The starting design was a 113-residue nanobody modelled against a Rap1a immunity protein domain-containing protein from an unclassified Synechococcus. All structures and binding effects described here were predicted by computation, with no input from experiment.

Target sequence, possibly one domain of the protein: MKNQSIKTLALLGGLLLTTAPAKADQGQFWFAYNVGEGTSLCMATEAGMLPKGYAAEYMQASYVEAEADPDLIPFKQSFFKASQELKKIWPDCYE

Starting nanobody: QVQLQESGGGLVQPGGSLRLSCAASGTDYPVVRMGWYRQAPGKERELVASIYFGGLKLYAESVEGRFTISRDNVKNTLYLQMNSLKPEDTAMYYCRDRITGSWGQGTQVTVSS

Folding the sequences together gives this model.
Amino acid sequence: MKNQSIKTLALLGGLLLTTAPAKADQGQFWFAYNVGEGTSLCMATEAGMLPKGYAAEYMQASYVEAEADPDLIPFKQSFFKASQELKKIWPDCYE
Amino acid sequence: QVQLQESGGGLVQPGGSLRLSCAASGTDYPVVRMGWYRQAPGKERELVASIYFGGLKLYAESVEGRFTISRDNVKNTLYLQMNSLKPEDTAMYYCRDRITGSWGQGTQVTVSS
């Protein structure tokens, strides 16, 4: 089942995206979204807006859902690759 | 422990509107990965809308364009604005913290002429 809200997703505070990627490109979308979201969570943690460890718990919930949600299961490798990238970029948040 | 309390349900005529609220307590930080679910009699509980920290909002196809999820981080409260209500929207509505899996108690929405 396609996710209608992905087509109108507003990312990165104030950017307007008028088109979503085609179904075949959703893997690249989920990879980029998860890396961006994980980055924002880590920055919010360093700014004192979120407690230590919360970003990791948040992202773990996303990875669990990607293995269970029929709409996300086809893209679970993208979630896995995003988790690896976040550990490289933000080792203090995502060991 | 996150505690969730829904409110704002009720009886409304078709075409009407309701705004549901879900107050989160038991933490000293905003609960930022949340969703609204609903369960009609004899049916499985289904995701209606979800909101992500990065600003992504996702909706079930049946409510797209009619329902709006939003969040007030200061009040630590999740909202669901429901417009153009239909009898098919009749259900118990629940909010959920999608990190811990915690559920609220639910609030009944009944759309009937």

Numbering runs sequentially along each chain and follows no antibody scheme. The nanobody sat on a largely helical surface. In CDR1, Y29 lay against target P51 and Y54, V32 against target Y54 and Y58, and R33 reached target Y58, S62 and E65. In CDR2, F53 covered target E37, S40, L41 and Y58, the backbone of F53 and G54 hydrogen-bonded to target E37, and L56 rested on target W30 and Y33. In CDR3, R98 formed a salt bridge with target E65, and I99 met target Y54, E57 and Y58.

Each round mutated the template, meaning the best design so far, and was judged against it.

## Round 1: G54W, L56Y, L58I

The CDR2 mutations G54W, L56Y and L58I together ranked far lower. In the template, G54 had bonded through its backbone to target E37, L56 had leaned on target W30 and Y33, and L58 had only grazed target S5 and I6. The new aromatic rings may have crowded the loop, but without a reliable pose no single mutation could be blamed.

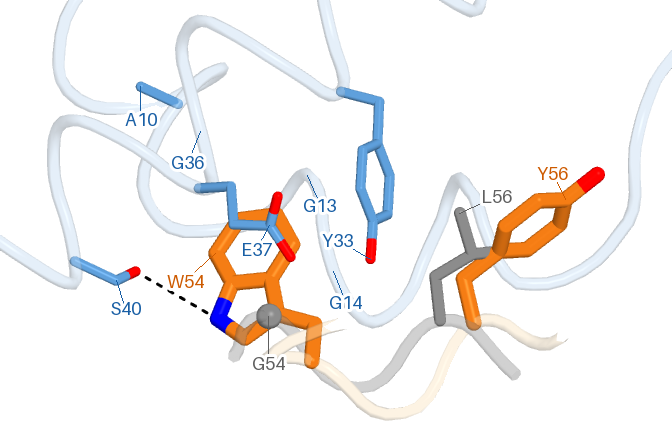
G54W and L56Y near target Y33, E37 and S40, with old side chains gray, new ones orange and target residues blue. Here and below, any dashes link polar atoms that lie close in one sampled model; the text counts only contacts that most of the models share.

## Round 2: L56I, K57T, L58Y

Combining L56I, K57T and L58Y was strongly disfavored by the calculation. Of these CDR2 residues, only L56 had been firmly engaged, with K57 and L58 merely brushing the target's N-terminal stretch. Isoleucine branches closer to the backbone than leucine and might have fitted target W30 and Y33 less well, though the variant's placement was too uncertain to tell.

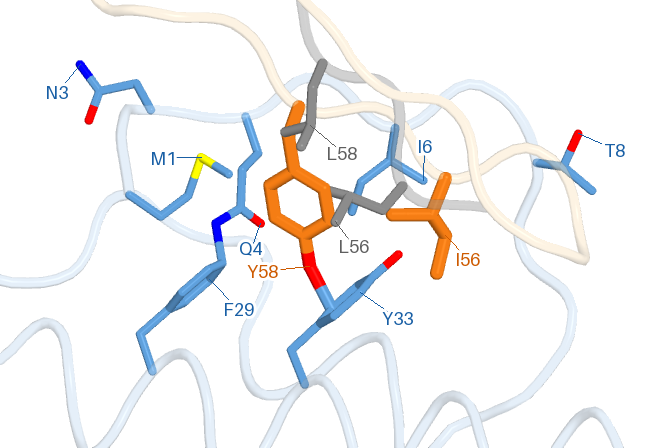
L56I and L58Y with target I6, F29 and Y33.

## Round 3: G55R

With G55R alone, the nanobody was expected to be a much weaker binder, and it found no dependable pose. G55 had scarcely reached target Y33, so lost contacts did not explain this. Glycine allows backbone angles that other residues find costly, and CDR2 may have needed that freedom.

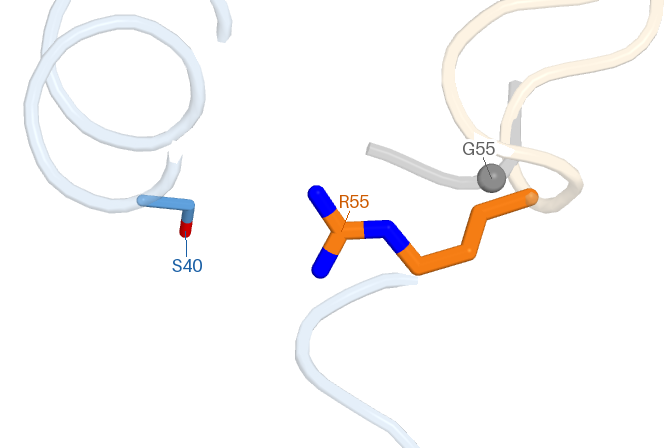
G55R laid onto the earlier design's pose, beside target S40.

## Round 4: Y29L, L56P, L58V

The variant carrying Y29L, L56P and L58V ranked much lower and could not be placed with confidence. It removed the CDR1 ring that had lain on target P51 and Y54, put a backbone-restricting proline where leucine had met target W30 and Y33, and shortened the peripheral L58. Their separate effects remained unknown.

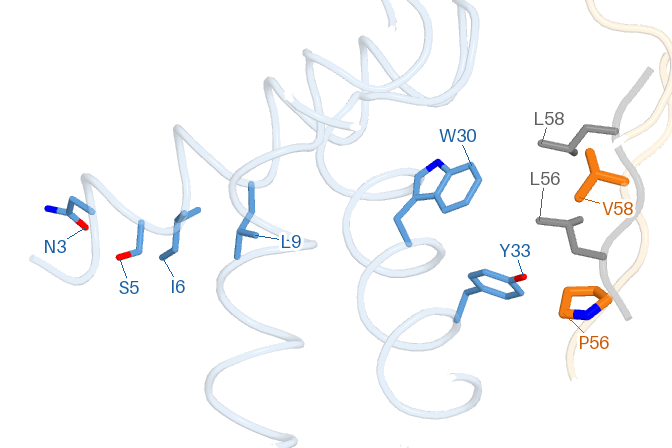
L56P and L58V with target S5, I6, W30 and Y33.

## Round 5: Y52F, G55A, L58M

The calculation heavily disfavored Y52F, G55A and L58M in combination, and gave no trustworthy pose. All were modest changes to CDR2 residues that had hardly touched the target, Y52 lying loosely near target Y33, E37, Y58 and E65. Replacing G55 was a plausible cause given round 3, but the lost hydroxyl of Y52 could also have mattered.

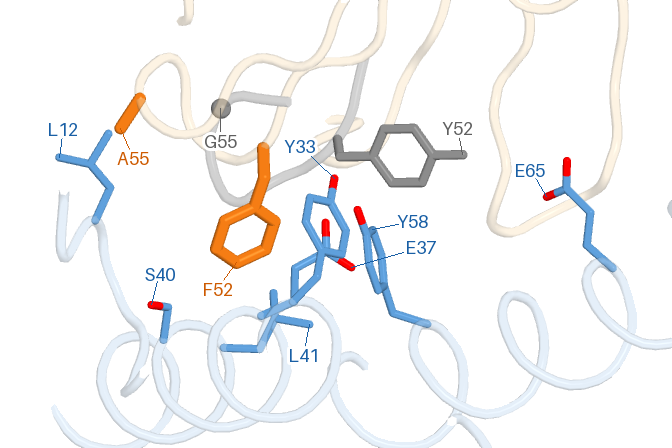
Y52F and G55A with target Y33, E37, Y58 and E65.

## Round 6: I99V

The CDR3 mutation I99V ranked far higher and became the template. Valine, one carbon smaller, packed against the same target residues as isoleucine: Y54, E57 and Y58. The pose shifted, bringing binder Y52 onto target E37 and taking binder V32 off target Y54. The shorter side chain may have let the nanobody settle more comfortably, although the contacts hardly accounted for so large a gain.

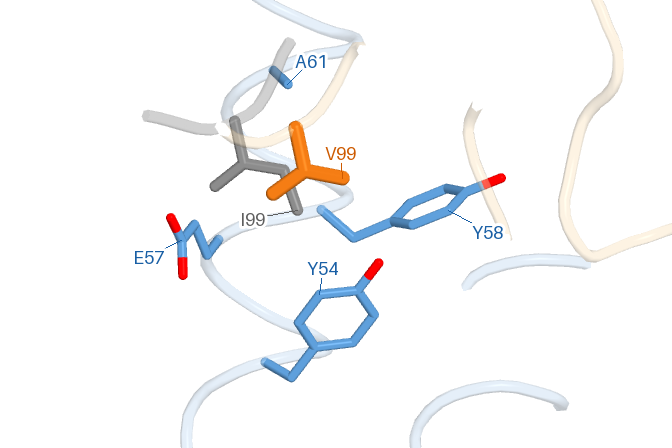
I99V with target Y54, E57, Y58 and A61.

## Round 7: L58K

L58K ranked about level with the template and was not kept. This CDR2 leucine had no lasting contact, whereas lysine formed a salt bridge with target D69. As the pose moved, binder V32 regained target Y54 and binder Y52 hydrogen-bonded to target E65. A salt bridge at an exposed edge competes with water, which may be why it brought no net benefit.

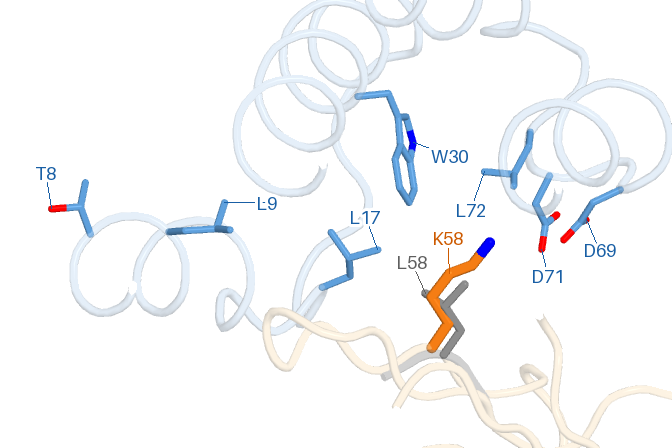
L58K with target W30, D69, D71 and L72.

## Round 8: G54M, L58F, V99W

Together, G54M, L58F and V99W gave what was expected to be a far weaker binder, with no reliable pose. They added bulk at the glycine bonded to target E37, at the idle L58, and at the valine facing target Y54, E57 and Y58. Since even isoleucine had ranked below valine, tryptophan was a reasonable suspect, but it was not tested alone.

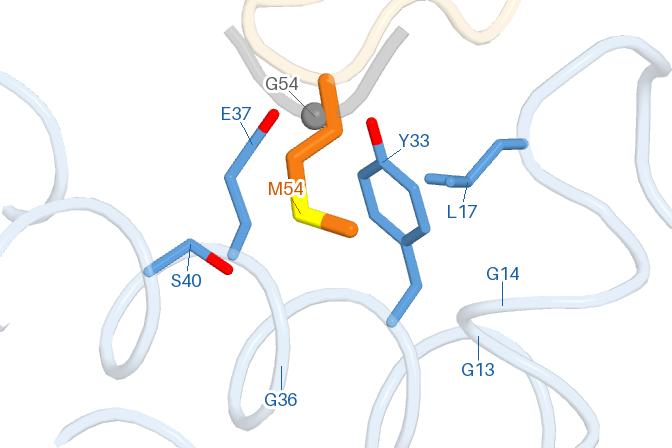
G54M with target Y33, G36, E37 and S40.

## Round 9: R33L

R33L in CDR1 was strongly disfavored by the calculation. Arginine had lain along target Y58, A61 and S62, hydrogen-bonding to S62 and pairing with E65. Leucine kept only the contact with target Y58. In the shifted pose, binder R96 formed its own salt bridge with target E65, yet this did not compensate. The site appeared to need arginine's combination of reach, charge and hydrogen bonding.

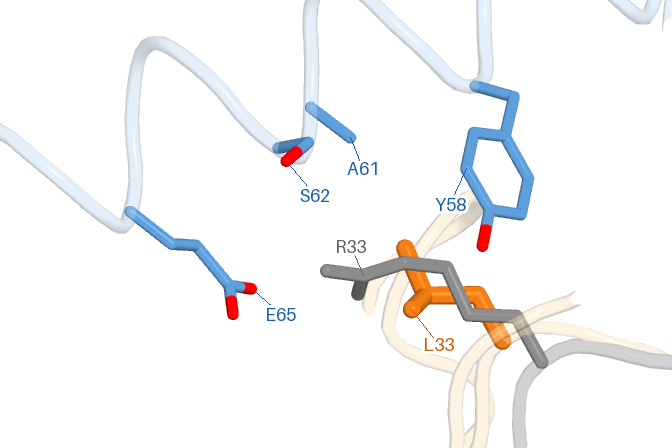
R33L with target Y58, A61, S62 and E65.

## Round 10: Y52R

The CDR2 mutation Y52R ranked lower. Arginine retained the tyrosine's packing against target Y33 and E37, and added salt bridges to target E37 and E65 and a hydrogen bond to target S62. However, the pose shifted and the backbone hydrogen bonds from binder F53 and G54 to target E37 disappeared, as did one from binder L56 to target Y33. The new charge pairs seemed to cost the loop its close fit.

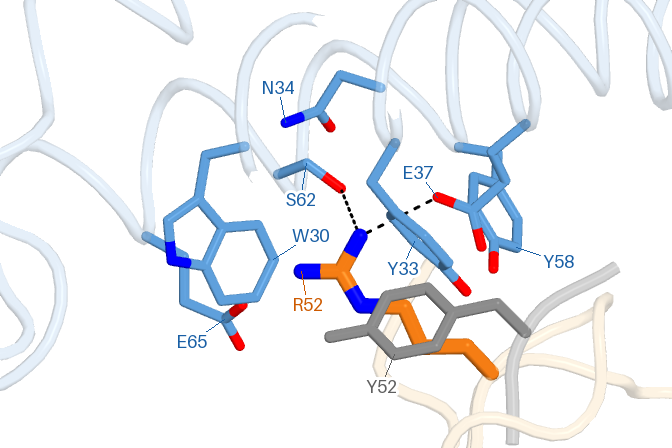
Y52R with target Y33, E37, S62 and E65.

## Round 11: F53H

F53H was expected to be a much weaker binder. Histidine still touched target L41 and Y58 and kept the backbone bond to the latter, but it replaced packing on target S40 with a hydrogen bond and lost the backbone bond to target E37. A new salt bridge from framework E61 to target K2 did not rescue it. The smaller, more polar ring was probably a poor cover for the greasy patch around target L41.

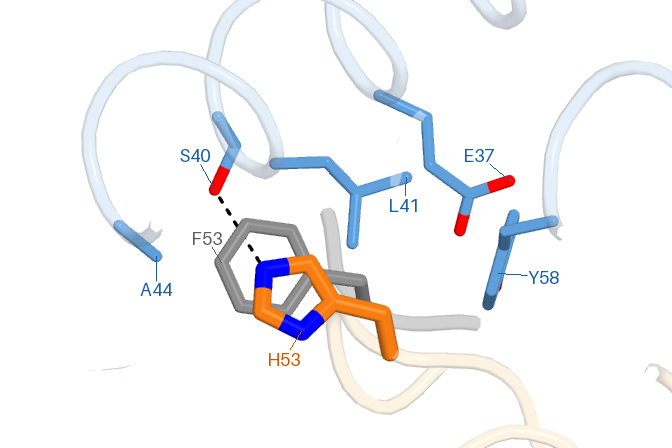
F53H with target E37, S40, L41 and Y58.

## Round 12: Y29R

The calculation favored Y29R, which joined I99V in the template. The CDR1 tyrosine had rested on target P51 and Y54, whereas arginine formed a salt bridge with target E57. With the accompanying shift, binder P30 settled onto target L50, P51 and Y54. The loop thus seemed to gain a charge pair while its proline took over the nonpolar surface.

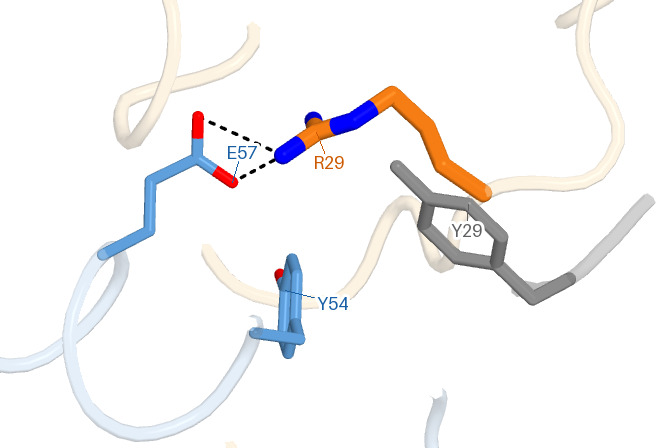
Y29R with target Y54 and E57, the old binder laid onto the new pose.

## Round 13: V32L

V32L left the ranking essentially unchanged and was set aside. In the current template, this CDR1 valine touched target Y54 and Y58, while leucine reached only the former. Small gains and losses followed elsewhere, with binder R33 picking up target A61 and binder F53 trading target L50 for E37. The position apparently tolerated either aliphatic side chain.

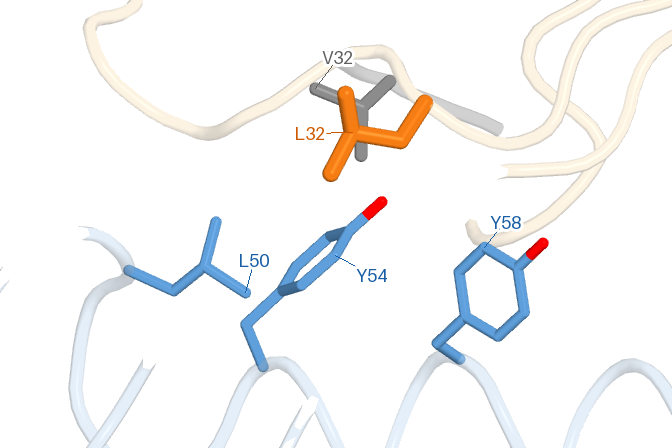
V32L with target L50, Y54 and Y58.

## Round 14: F53A

On its own, F53A ranked far lower. Alanine preserved the backbone hydrogen bonds to target E37 and Y58 and still touched the latter, but the ring's contacts with target S40, L41 and L50 were gone. Since the backbone bonds survived, the penalty most likely came from leaving that surface uncovered.

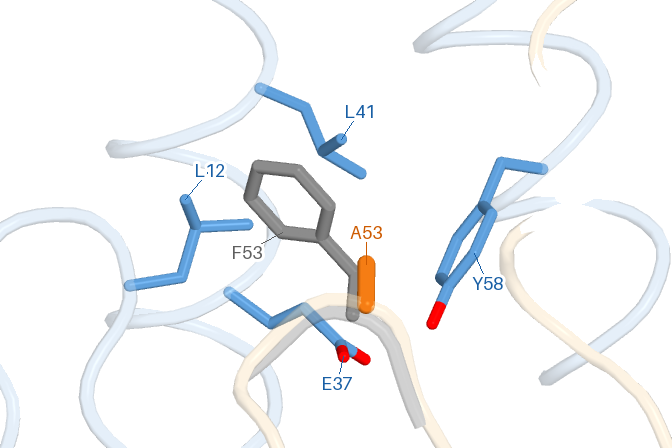
F53A with target E37, L41 and Y58, the old binder laid onto the new pose.

## Round 15: Y52R

Tried again on the template that now carried R29, Y52R was disfavored by the calculation. Arginine stayed against target Y33, formed a salt bridge with target E37 and hydrogen-bonded to target S62. Once more binder F53 and G54 lost their backbone bonds to target E37, and binder L56 also left target F29. This supported the idea that arginine here unseated its CDR2 neighbors.

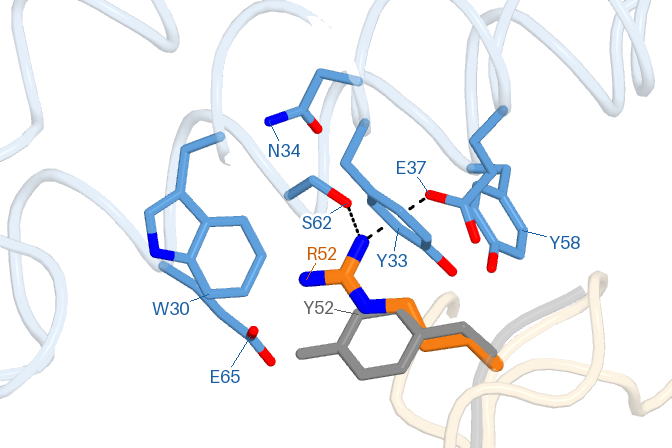
Y52R with target Y33, E37 and S62.

## Round 16: F53A, G54F, L58K

The combination of F53A, G54F and L58K was expected to be a stronger binder and became the template. A53 kept its packing and backbone bond with target Y58, while F54 covered target E37, S40 and L41, much of the surface vacated by the old ring. K58 touched target W30, as leucine had in the preceding template, and added a salt bridge to target D71. Binder Y52 moved from target E37 to W30, and the loop's backbone bonds to E37 were lost.

F53A alone had been very costly and L58K neutral on an earlier template, so the ring had probably taken over its job from the next position, with alanine making room. The gain nevertheless belonged to the set as a whole.

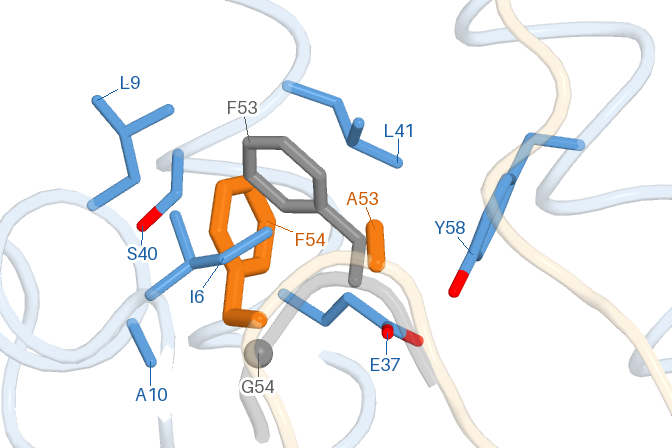
F53A and G54F with target E37, S40, L41 and Y58, the old binder laid onto the new pose.

## Round 17: R29Y, A53M, G55L

R29Y, A53M and G55L together ranked lower. Tyrosine gave up the salt bridge to target E57 and displaced binder P30 from target L50, P51 and Y54, reversing round 12. M53 spread over target E37, S40, L41 and Y58 and restored a backbone bond to E37, while binder F54 gained target Y33 and G36. L55, like the glycine, made no persistent contact. The CDR1 reversal or the loss of glycine may have outweighed the added packing, but neither was isolated here.

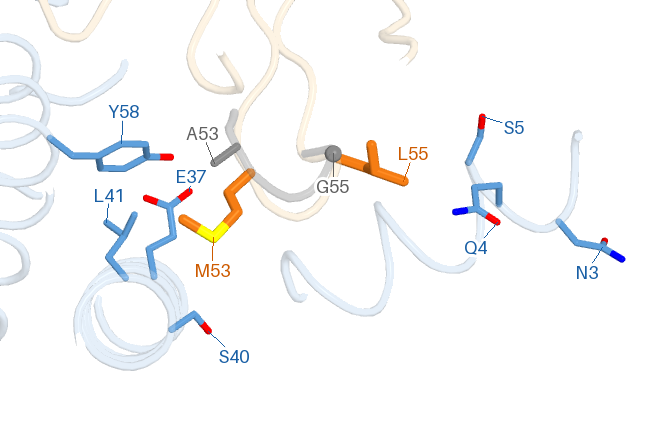
A53M and G55L with target E37, S40, L41 and Y58.

## Round 18: G55D

The calculation strongly disfavored G55D, and the nanobody no longer had a well-defined pose. G55 had made no stable contact to lose. Every variant that replaced it, whether with a positive, negative or nonpolar residue, had ranked lower, which pointed more toward a role in loop shape than toward charge.

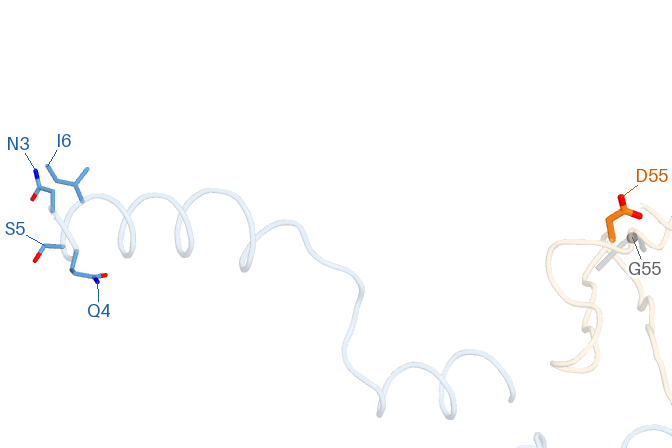
G55D with target N3, Q4, S5 and I6.

## The final design and what the target favored

The best design came from round 16 and carried Y29R, F53A, G54F, L58K and I99V. It ranked far higher than the start, and its interface was predicted with confidence.

Final nanobody: QVQLQESGGGLVQPGGSLRLSCAASGTDRPVVRMGWYRQAPGKERELVASIYAFGLKKYAESVEGRFTISRDNVKNTLYLQMNSLKPEDTAMYYCRDRVTGSWGQGTQVTVSS

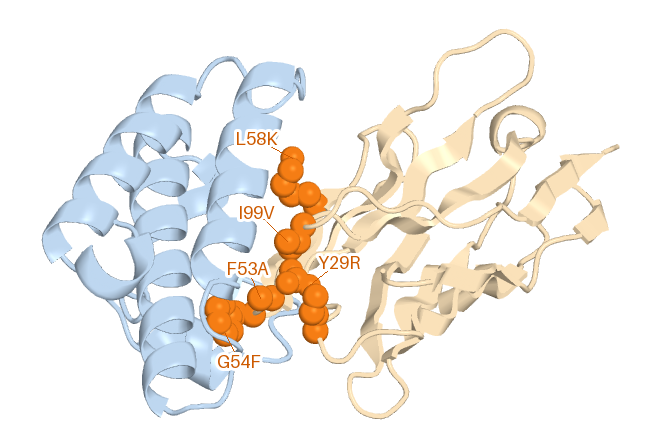
The whole final complex, with the target pale blue, the binder pale orange and the side chains that differ from the start as orange spheres.

The predictions favored a phenylalanine over target S40 and L41, supplied either from binder position 53 or from position 54 with alanine beside it. They favored arginine at binder 33, reaching target S62 and E65, and a compact valine at 99 against target Y54, E57 and Y58. Arginine at 29 paired with target E57 and left binder P30 to cover target L50, P51 and Y54.

The best model also kept binder L56 on target F29, W30 and Y33, and binder R98 paired with target E65, although neither was tested alone. Lysine at 58 suited the acidic loop holding target D69 and D71, without a demonstrated benefit of its own.

The predictions argued against replacing binder G55, exchanging R33 for leucine, putting arginine at 52, or leaving the patch around target L41 bare or under a polar ring. Extra salt bridges were not enough by themselves, and the favored designs kept the target's nonpolar surface covered while pairing charges around it.